Designing a minibinder for an NADPH-dependent FMN reductase

The target is an NADPH-dependent FMN reductase from Bacteroidota, or possibly one domain of it. Its binding site is a mostly helical surface with adjoining loops, where nonpolar side chains lie among glutamates and lysines.

Target sequence: MKIIAFGGSNSQHSINKKLAAYAANQFENGEVEVLDLNDFAMPLFSVDLEKEIGQEPKALAFLKKISEAAILVVSLAENNGNYSAAFKNVFDWASRIEKDVFQHKPMLLLSTSPGPRGGATVSEIARNAFPRYGGDIKASFSLPSFNTNFDVEKGEISNEELKTNLLNLIHSNF

The binder has 69 residues and meets this site with two helices.

Starting binder sequence: SPPPPAQRRFLQKLQRIAERQVVFLQGYLARKQAEARGGDPEAEAQVRQTQRYIAMAEELLREIRAILS

Predicted starting complex, target first:
């Protein structure tokens, strides 16, 4: 069972990439591939640039990766109450090729931040928007206070209640 | 093993799009190569970037064709 996971940011130390990787590895019998949005860096989308160069080759590659998934595990960074610019740009280019960007793949939607809300606002935005673009969100989970609740050295959620809650969501919905 | 039918249909779509994109970029490349021979330094950078785009699209096509074969 192929699991494609990514964090919705291009930070070299993306906390959302770390959370996505951890969550993806909690699936039984999963073959996990963790994407890095830095491998999908593209010029800022514009209709003028699209007319000039056509379909962005990295957006085609991104959609191919999505097509390989049996399950998507996506953890969104929240910048100013919304998506990161890096995620939005990949999404905008990909949507010009295929409106159903997420291709109706079962999705675990995550978010985290250093703050107590854990990206709850961007998570709500995505829950409302992604179904229109082929998103099939089976469960969502926001990890508050990343620096407190995630052990970077071990690569895992360190709070036992939060860990159990995430594991139960995975087992109940996947 | 073969991809599921829905994935196969989507990969066939990507193949057609990538094939058209390579042709489009080859035409764009030829125009930028002509501009670069005319001494336009921005065209020289565009030539290199377009060559990278074509290489990426062709690699993607090889991967897709292998899956669909």
């Amino acid at each position: 069972m192929k699991i494609i996971a990514f964090g919705g940011s291009n930070s070299q130390h993306s906390i959302n990439k770390k959370l996505a990787a951890y969550a993806a590895n909690q699936f039984e019998n999963g073959e996990v591939e963790v994407l890095d949005l830095n491998d999908f860096a593209m010029p800022l989308f514009s209709v003028d640039l699209e007319k000039e160069i056509g379909q962005e080759p990295k957006a085609l590659a991104f959609l191919k990766k999505i097509s390989e998934a049996a399950i998507l595990v996506v953890s969104l960074a929240e910048n100013n109450g919304n998506y990161s610019a890096a995620f939005k740009n990949v999404f905008d280019w990909a949507s010009r090729i295929e409106k159903d960007v997420f291709q109706h793949k079962p999705m675990l939607l995550l978010s985290t931040s250093p703050g107590p809300r854990g990206g709850a606002t961007v998570s709500e935005i995505a829950r409302n928007a992604f179904p229109r673009y082929g998103g099939d969100i089976k469960a969502s989970f926001s990890l508050p206070s990343f620096n407190t609740n995630f052990d970077v050295e071990k690569g895992e959620i360190s709070n036992e209640e939060l860990k159990t809650n995430l594991l139960n969501l995975i087992h109940s919905n996947f | 093993s073969p991809p599921p039918p829905a994935q196969r249909r989507f990969l066939q779509k990507l193949q057609r799009i990538a094939e058209r994109q390579v042709v489009f970029l080859q035409g764009y490349l030829a125009r930028k190569q002509a501009e670069a021979r005319g001494g336009d330094p921005e065209a020289e950078a565009q030539v290199r970037q377009t060559q990278r785009y074509i290489a990426m699209a062709e690699e993607l096509l090889r991967e897709i064709r292998a899956i669909l074969s």

All structures and outcomes here are computed predictions, and none has been checked by experiment. Each variant is made from, and compared with, the parent sequence, meaning the best design so far.

1. Q: With tyrosine in place of Phe10, in the binder's first helix, does the binder attach better? A: No, it is predicted to attach far less well. Phenylalanine rests against target Leu63, Ser67, Glu98 and Gln103, and tyrosine keeps all but Leu63. The added hydroxyl may be hard to accommodate on a rigid ring here. Phe10 stays.

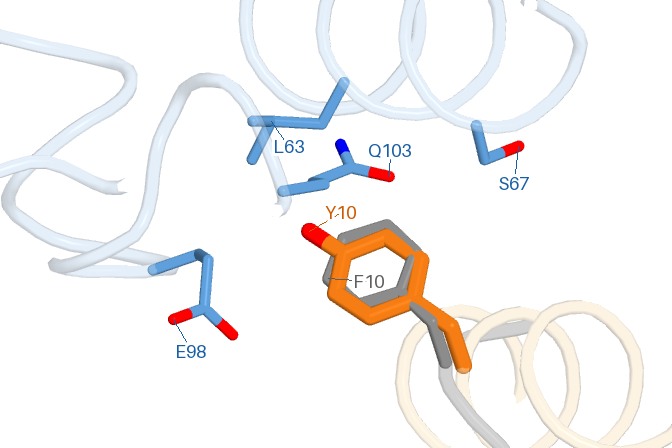
Tyrosine (orange) in place of binder Phe10 (gray), with target Leu63, Ser67, Glu98 and Gln103 in blue. Each close-up shows one of several predicted models, with close polar atoms joined by dashes; some don't hold up in repeat predictions, and the text doesn't count them.

2. Q: Is threonine in place of Leu14, in the binder's first helix, a favourable swap? A: No, it is predicted to be very unfavourable. Leucine lies against target Lys64, whereas threonine only grazes target Leu60. A short, polar side chain probably suits this largely nonpolar patch poorly. The swap is dropped.

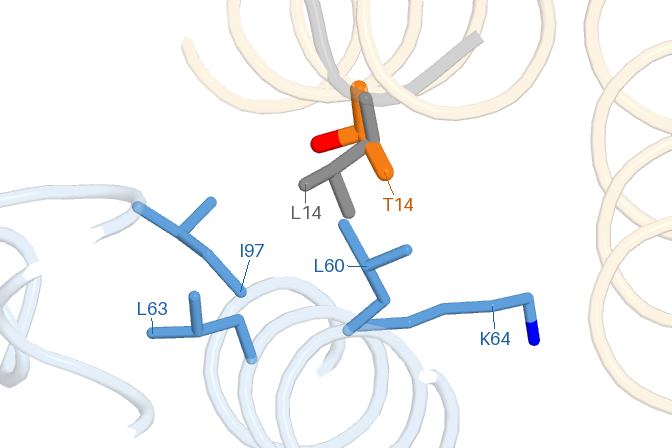
Threonine in place of binder Leu14, with target Leu60, Leu63, Lys64 and Ile97.

3. Q: Does isoleucine in place of the binder's Leu14 weaken binding? A: Yes, predicted binding is weaker. The side chain's contact moves from target Lys64 to target Leu60. Isoleucine matches leucine in size and nonpolar character, so the cost may lie in how its particular shape fits. Leu14 stays.

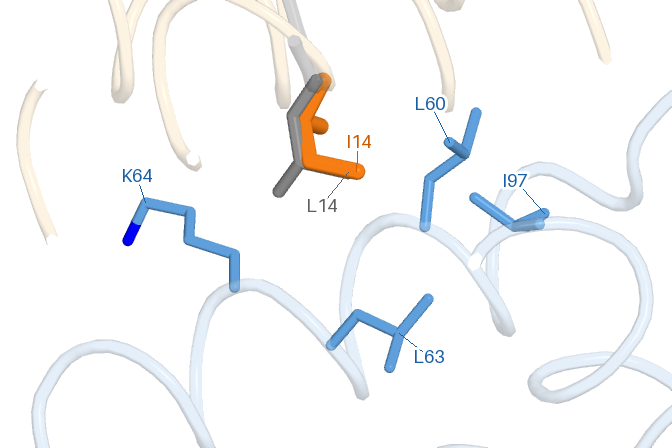
Isoleucine in place of binder Leu14, with target Leu60, Leu63, Lys64 and Ile97.

4. Q: Is the variant with aspartate in place of Leu11, in the first helix, a stronger binder than the parent sequence? A: No, it is predicted to be much weaker. Leucine only brushes target Lys64 and Ser67. Aspartate meets that lysine and forms a salt bridge, while binder Glu63 loses its own bridge to it. Aspartate's low helix propensity, or the cost of partly burying a charge, may outweigh the new pairing. Leu11 is retained.

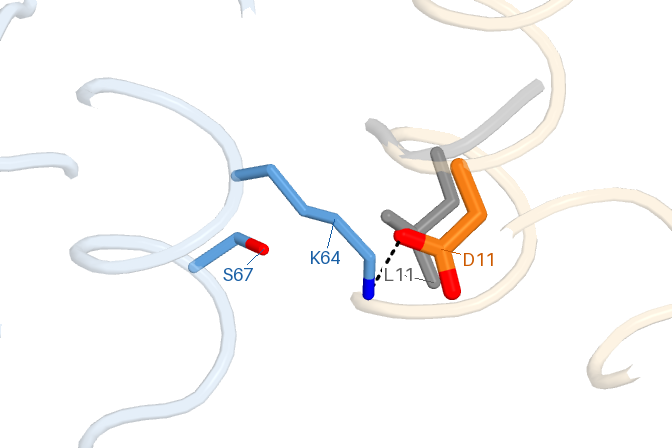
Aspartate in place of binder Leu11, with target Lys64 and Ser67.

5. Q: What is the binding outcome of glutamine in place of Leu60, in the binder's second helix? A: A predicted reduction. Leucine covers target Leu60, Ala61 and Lys64, but glutamine keeps only Ala61. Binder Tyr28 also loses its hydrogen bond to target Glu52, and binder Ile64 its contact with target Lys64. New contacts from binder Gln7 and Leu25 apparently cannot make up for the lost nonpolar packing. The leucine stays.

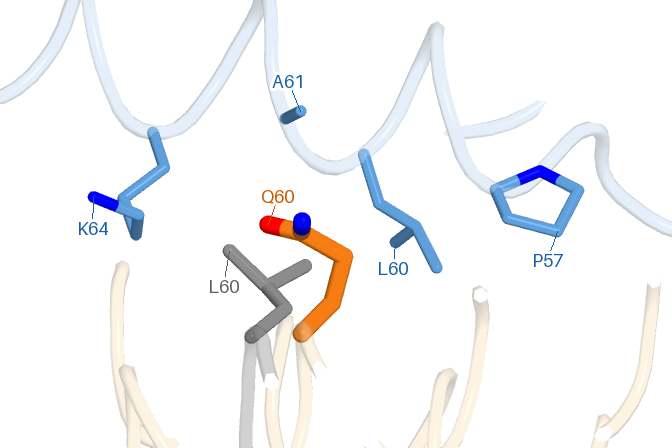
Glutamine in place of binder Leu60, with target Pro57, Leu60, Ala61 and Lys64.

6. Q: Does leucine in place of Ala57, in the second helix, reduce the binder's hold on the target? A: No, the predicted hold becomes firmer. Alanine scarcely reaches target Pro57, while leucine sits against it. The longer side chain probably fills spare room beside the nonpolar proline ring. Leu57 joins the parent sequence.

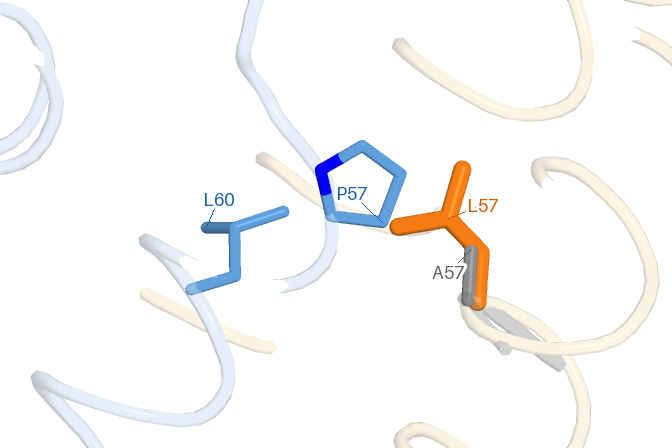
Leucine in place of binder Ala57, with target Pro57 and Leu60.

7. Q: With methionine in place of its Phe10, does the binder attach better? A: Yes, it is predicted to attach better. Methionine keeps target Ser67, Glu98 and Gln103 but gives up Leu63, and binder Gln7 loses its hydrogen bond to the backbone of target Ser67. These contacts do not explain the gain, though a flexible chain may settle more easily than a ring. Tyrosine also loses target Leu63, so that loss alone is unlikely to explain its poor result. Met10 is carried forward.

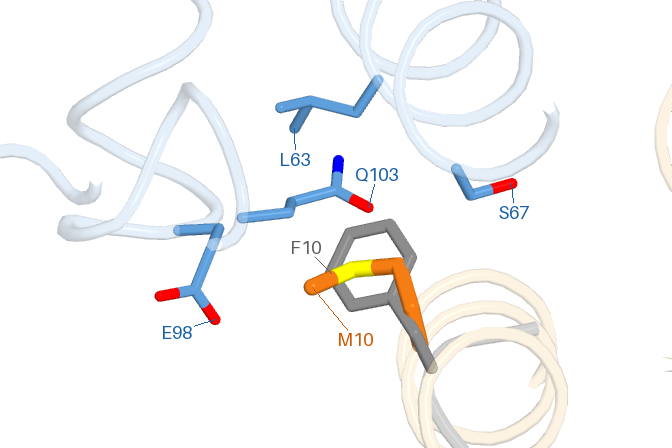
Methionine in place of binder Phe10, with target Leu63, Ser67, Glu98 and Gln103.

8. Q: Is tyrosine in place of Lys13, in the binder's first helix, a favourable swap? A: It is predicted to be neutral. Both residues hydrogen-bond to the backbone of target Ile97. Tyrosine trades lysine's salt bridge with target Glu98 for packing against Ile97, and the two may roughly cancel. Elsewhere, binder Tyr53 stops packing against target Glu56. Lys13 stays.

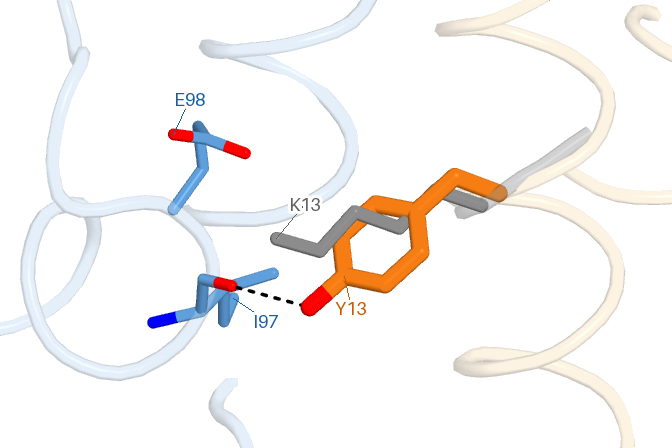
Tyrosine in place of binder Lys13, with target Ile97 and Glu98.

9. Q: Does arginine in place of Tyr53, in the binder's second helix, weaken binding? A: No, it strengthens predicted binding. Tyrosine touches target Ile53, Glu56 and Pro57 and hydrogen-bonds to the glutamate. Arginine still lies along the isoleucine and proline but forms a salt bridge with the glutamate, and binder Leu14 gains contact with target Leu60. Arginine probably suits this spot because it combines a hydrocarbon stem with a positive tip. Arg53 enters the parent sequence.

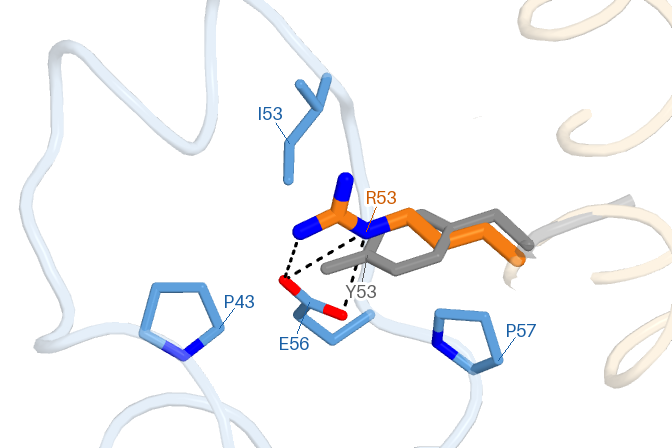
Arginine in place of binder Tyr53, with target Pro43, Ile53, Glu56 and Pro57.

10. Q: Is the variant with phenylalanine in place of Leu57 a stronger binder than the parent sequence? A: No, the two are predicted to be about equivalent. Leucine contacts target Pro57, and the ring adds target Glu56 and Leu60. However, binder Ile17 loses target Leu60, and binder Leu60 exchanges target Lys64 for Pro57. The extra bulk seems to redistribute packing without improving it. Leu57 stays.

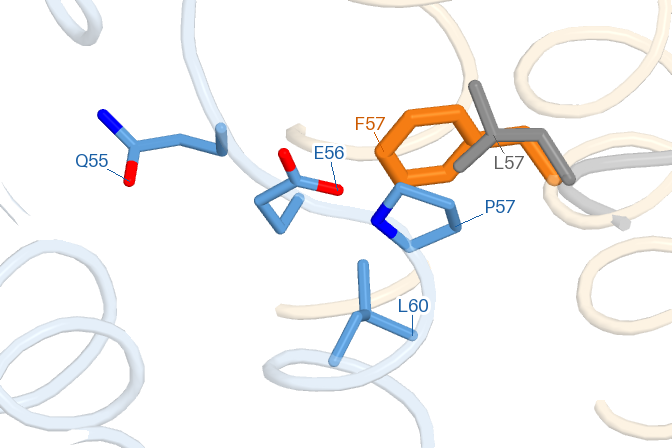
Phenylalanine in place of binder Leu57, with target Gln55, Glu56, Pro57 and Leu60.

11. Q: What is the binding outcome of arginine in place of Tyr28, in the binder's first helix? A: No meaningful shift is predicted. Tyrosine hydrogen-bonds to target Glu52 and leans on both it and target Ile53. Arginine instead bonds to that glutamate's backbone, forming no salt bridge. The ring's packing therefore appears dispensable, though the parent sequence keeps Tyr28.

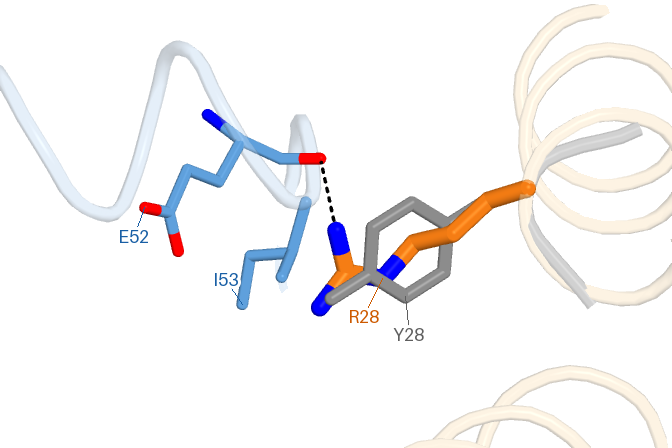
Arginine in place of binder Tyr28, with target Glu52 and Ile53.

12. Q: Does phenylalanine in place of the binder's Lys13 reduce its hold? A: No, the modelled hold is essentially unaffected. The ring rests on target Ile97, giving up lysine's backbone hydrogen bond there and its salt bridge with target Glu98. Binder Leu14 also loses target Leu60. As with tyrosine, nonpolar contact may compensate for lost polar bonding. Lys13 is retained.

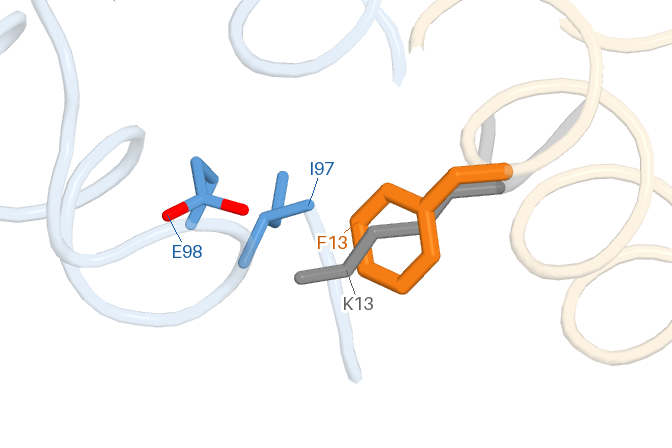
Phenylalanine in place of binder Lys13, with target Ile97 and Glu98.

13. Q: With valine in place of its Leu14, does the binder attach better? A: No, it is expected to attach about as before. Leucine now touches target Leu60, Leu63 and Lys64, while valine reaches only the first. The contacts do not explain why valine is tolerated when isoleucine is not, although the parent sequence differs between those variants. Valine resembles threonine in shape, which suggests that polarity contributes to threonine's penalty. Leu14 stays.

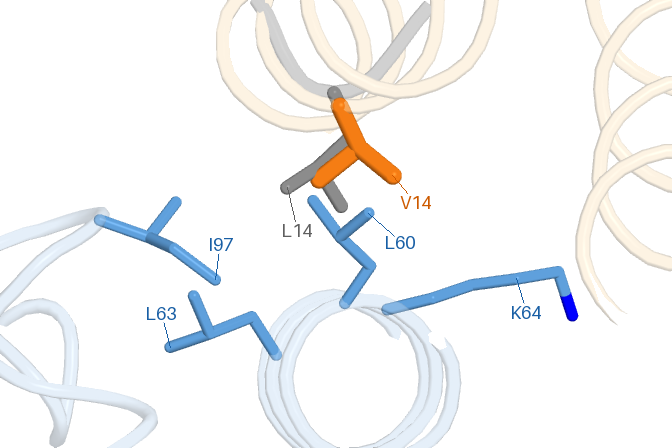
Valine in place of binder Leu14, with target Leu60, Leu63, Lys64 and Ile97.

14. Q: Is arginine in place of Glu63, in the binder's second helix, a favourable swap? A: It is predicted to be neither favourable nor harmful. Glutamate forms a salt bridge with target Lys64, which arginine hardly contacts. The bridge probably contributes little, as is common for charge pairs exposed to water. Its loss alone is thus unlikely to explain the result with binder Asp11. Glu63 stays.

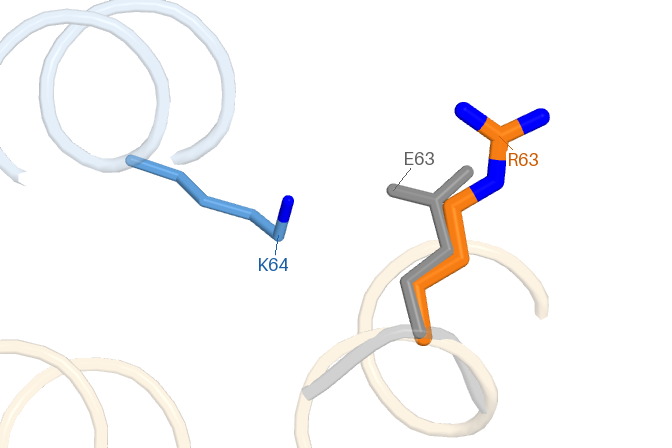
Arginine in place of binder Glu63, with target Lys64.

15. Q: Does glutamate in place of Gln21, in the binder's first helix, weaken binding? A: No, predicted binding looks unaffected. Both residues lie against target Gly54 and Gln55 and hydrogen-bond to the latter's backbone. Glutamate, which lacks the amide donor, loses the bond to the backbone of target Ile53. A new contact between binder Leu25 and that isoleucine may offset this. Gln21 is retained.

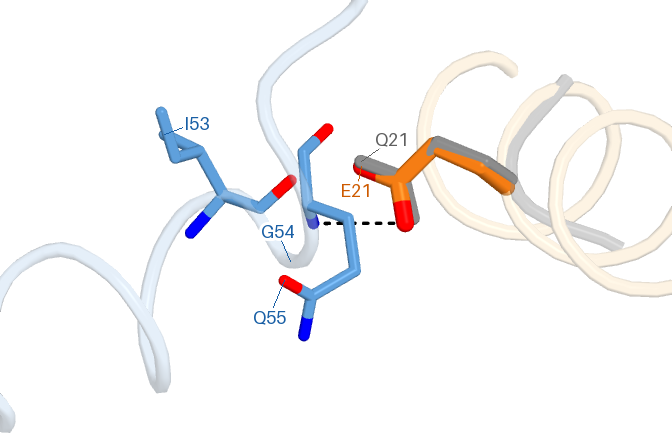
Glutamate in place of binder Gln21, with target Ile53, Gly54 and Gln55.

The best design overall carries methionine in place of Phe10, arginine in place of Tyr53 and leucine in place of Ala57. It is predicted to bind far better than the starting design, and its interface is modelled with confidence.

Final binder sequence: SPPPPAQRRMLQKLQRIAERQVVFLQGYLARKQAEARGGDPEAEAQVRQTQRRIAMLEELLREIRAILS

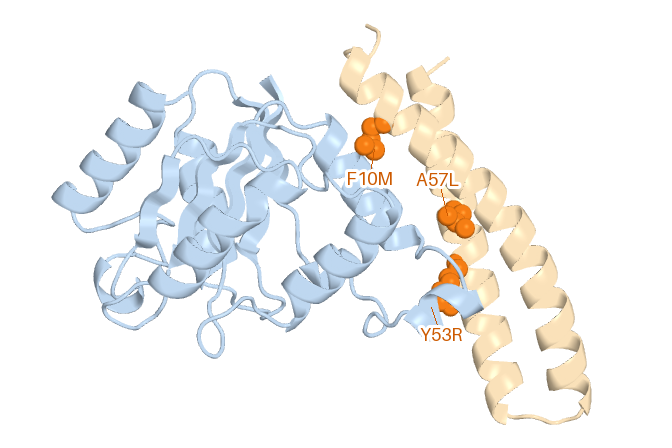
The final complex, with the target pale blue, the binder pale orange and the side chains that differ from the start as orange spheres.

Against this target, the predictions favour a nonpolar centre, with binder Leu14 and Leu60 covering the target helix from Leu60 to Lys64. They also favour methionine over phenylalanine or tyrosine at binder position 10, a nonpolar side chain larger than alanine at binder position 57 against target Pro57, and arginine at binder position 53 to pair with target Glu56. Binder Ile17, Phe24, Met56 and Ile64 add packing, though no variant tests their importance.

Binder positions 13, 21, 28 and 63 accept the swaps tried without clear gain, and position 14 tolerates valine in the final design. The binder swaps to avoid, according to the predictions, are tyrosine at 10, aspartate at 11, threonine or isoleucine at 14, and glutamine at 60. Most of these put a polar group where a nonpolar side chain sits, a cost that even a new salt bridge may not repay.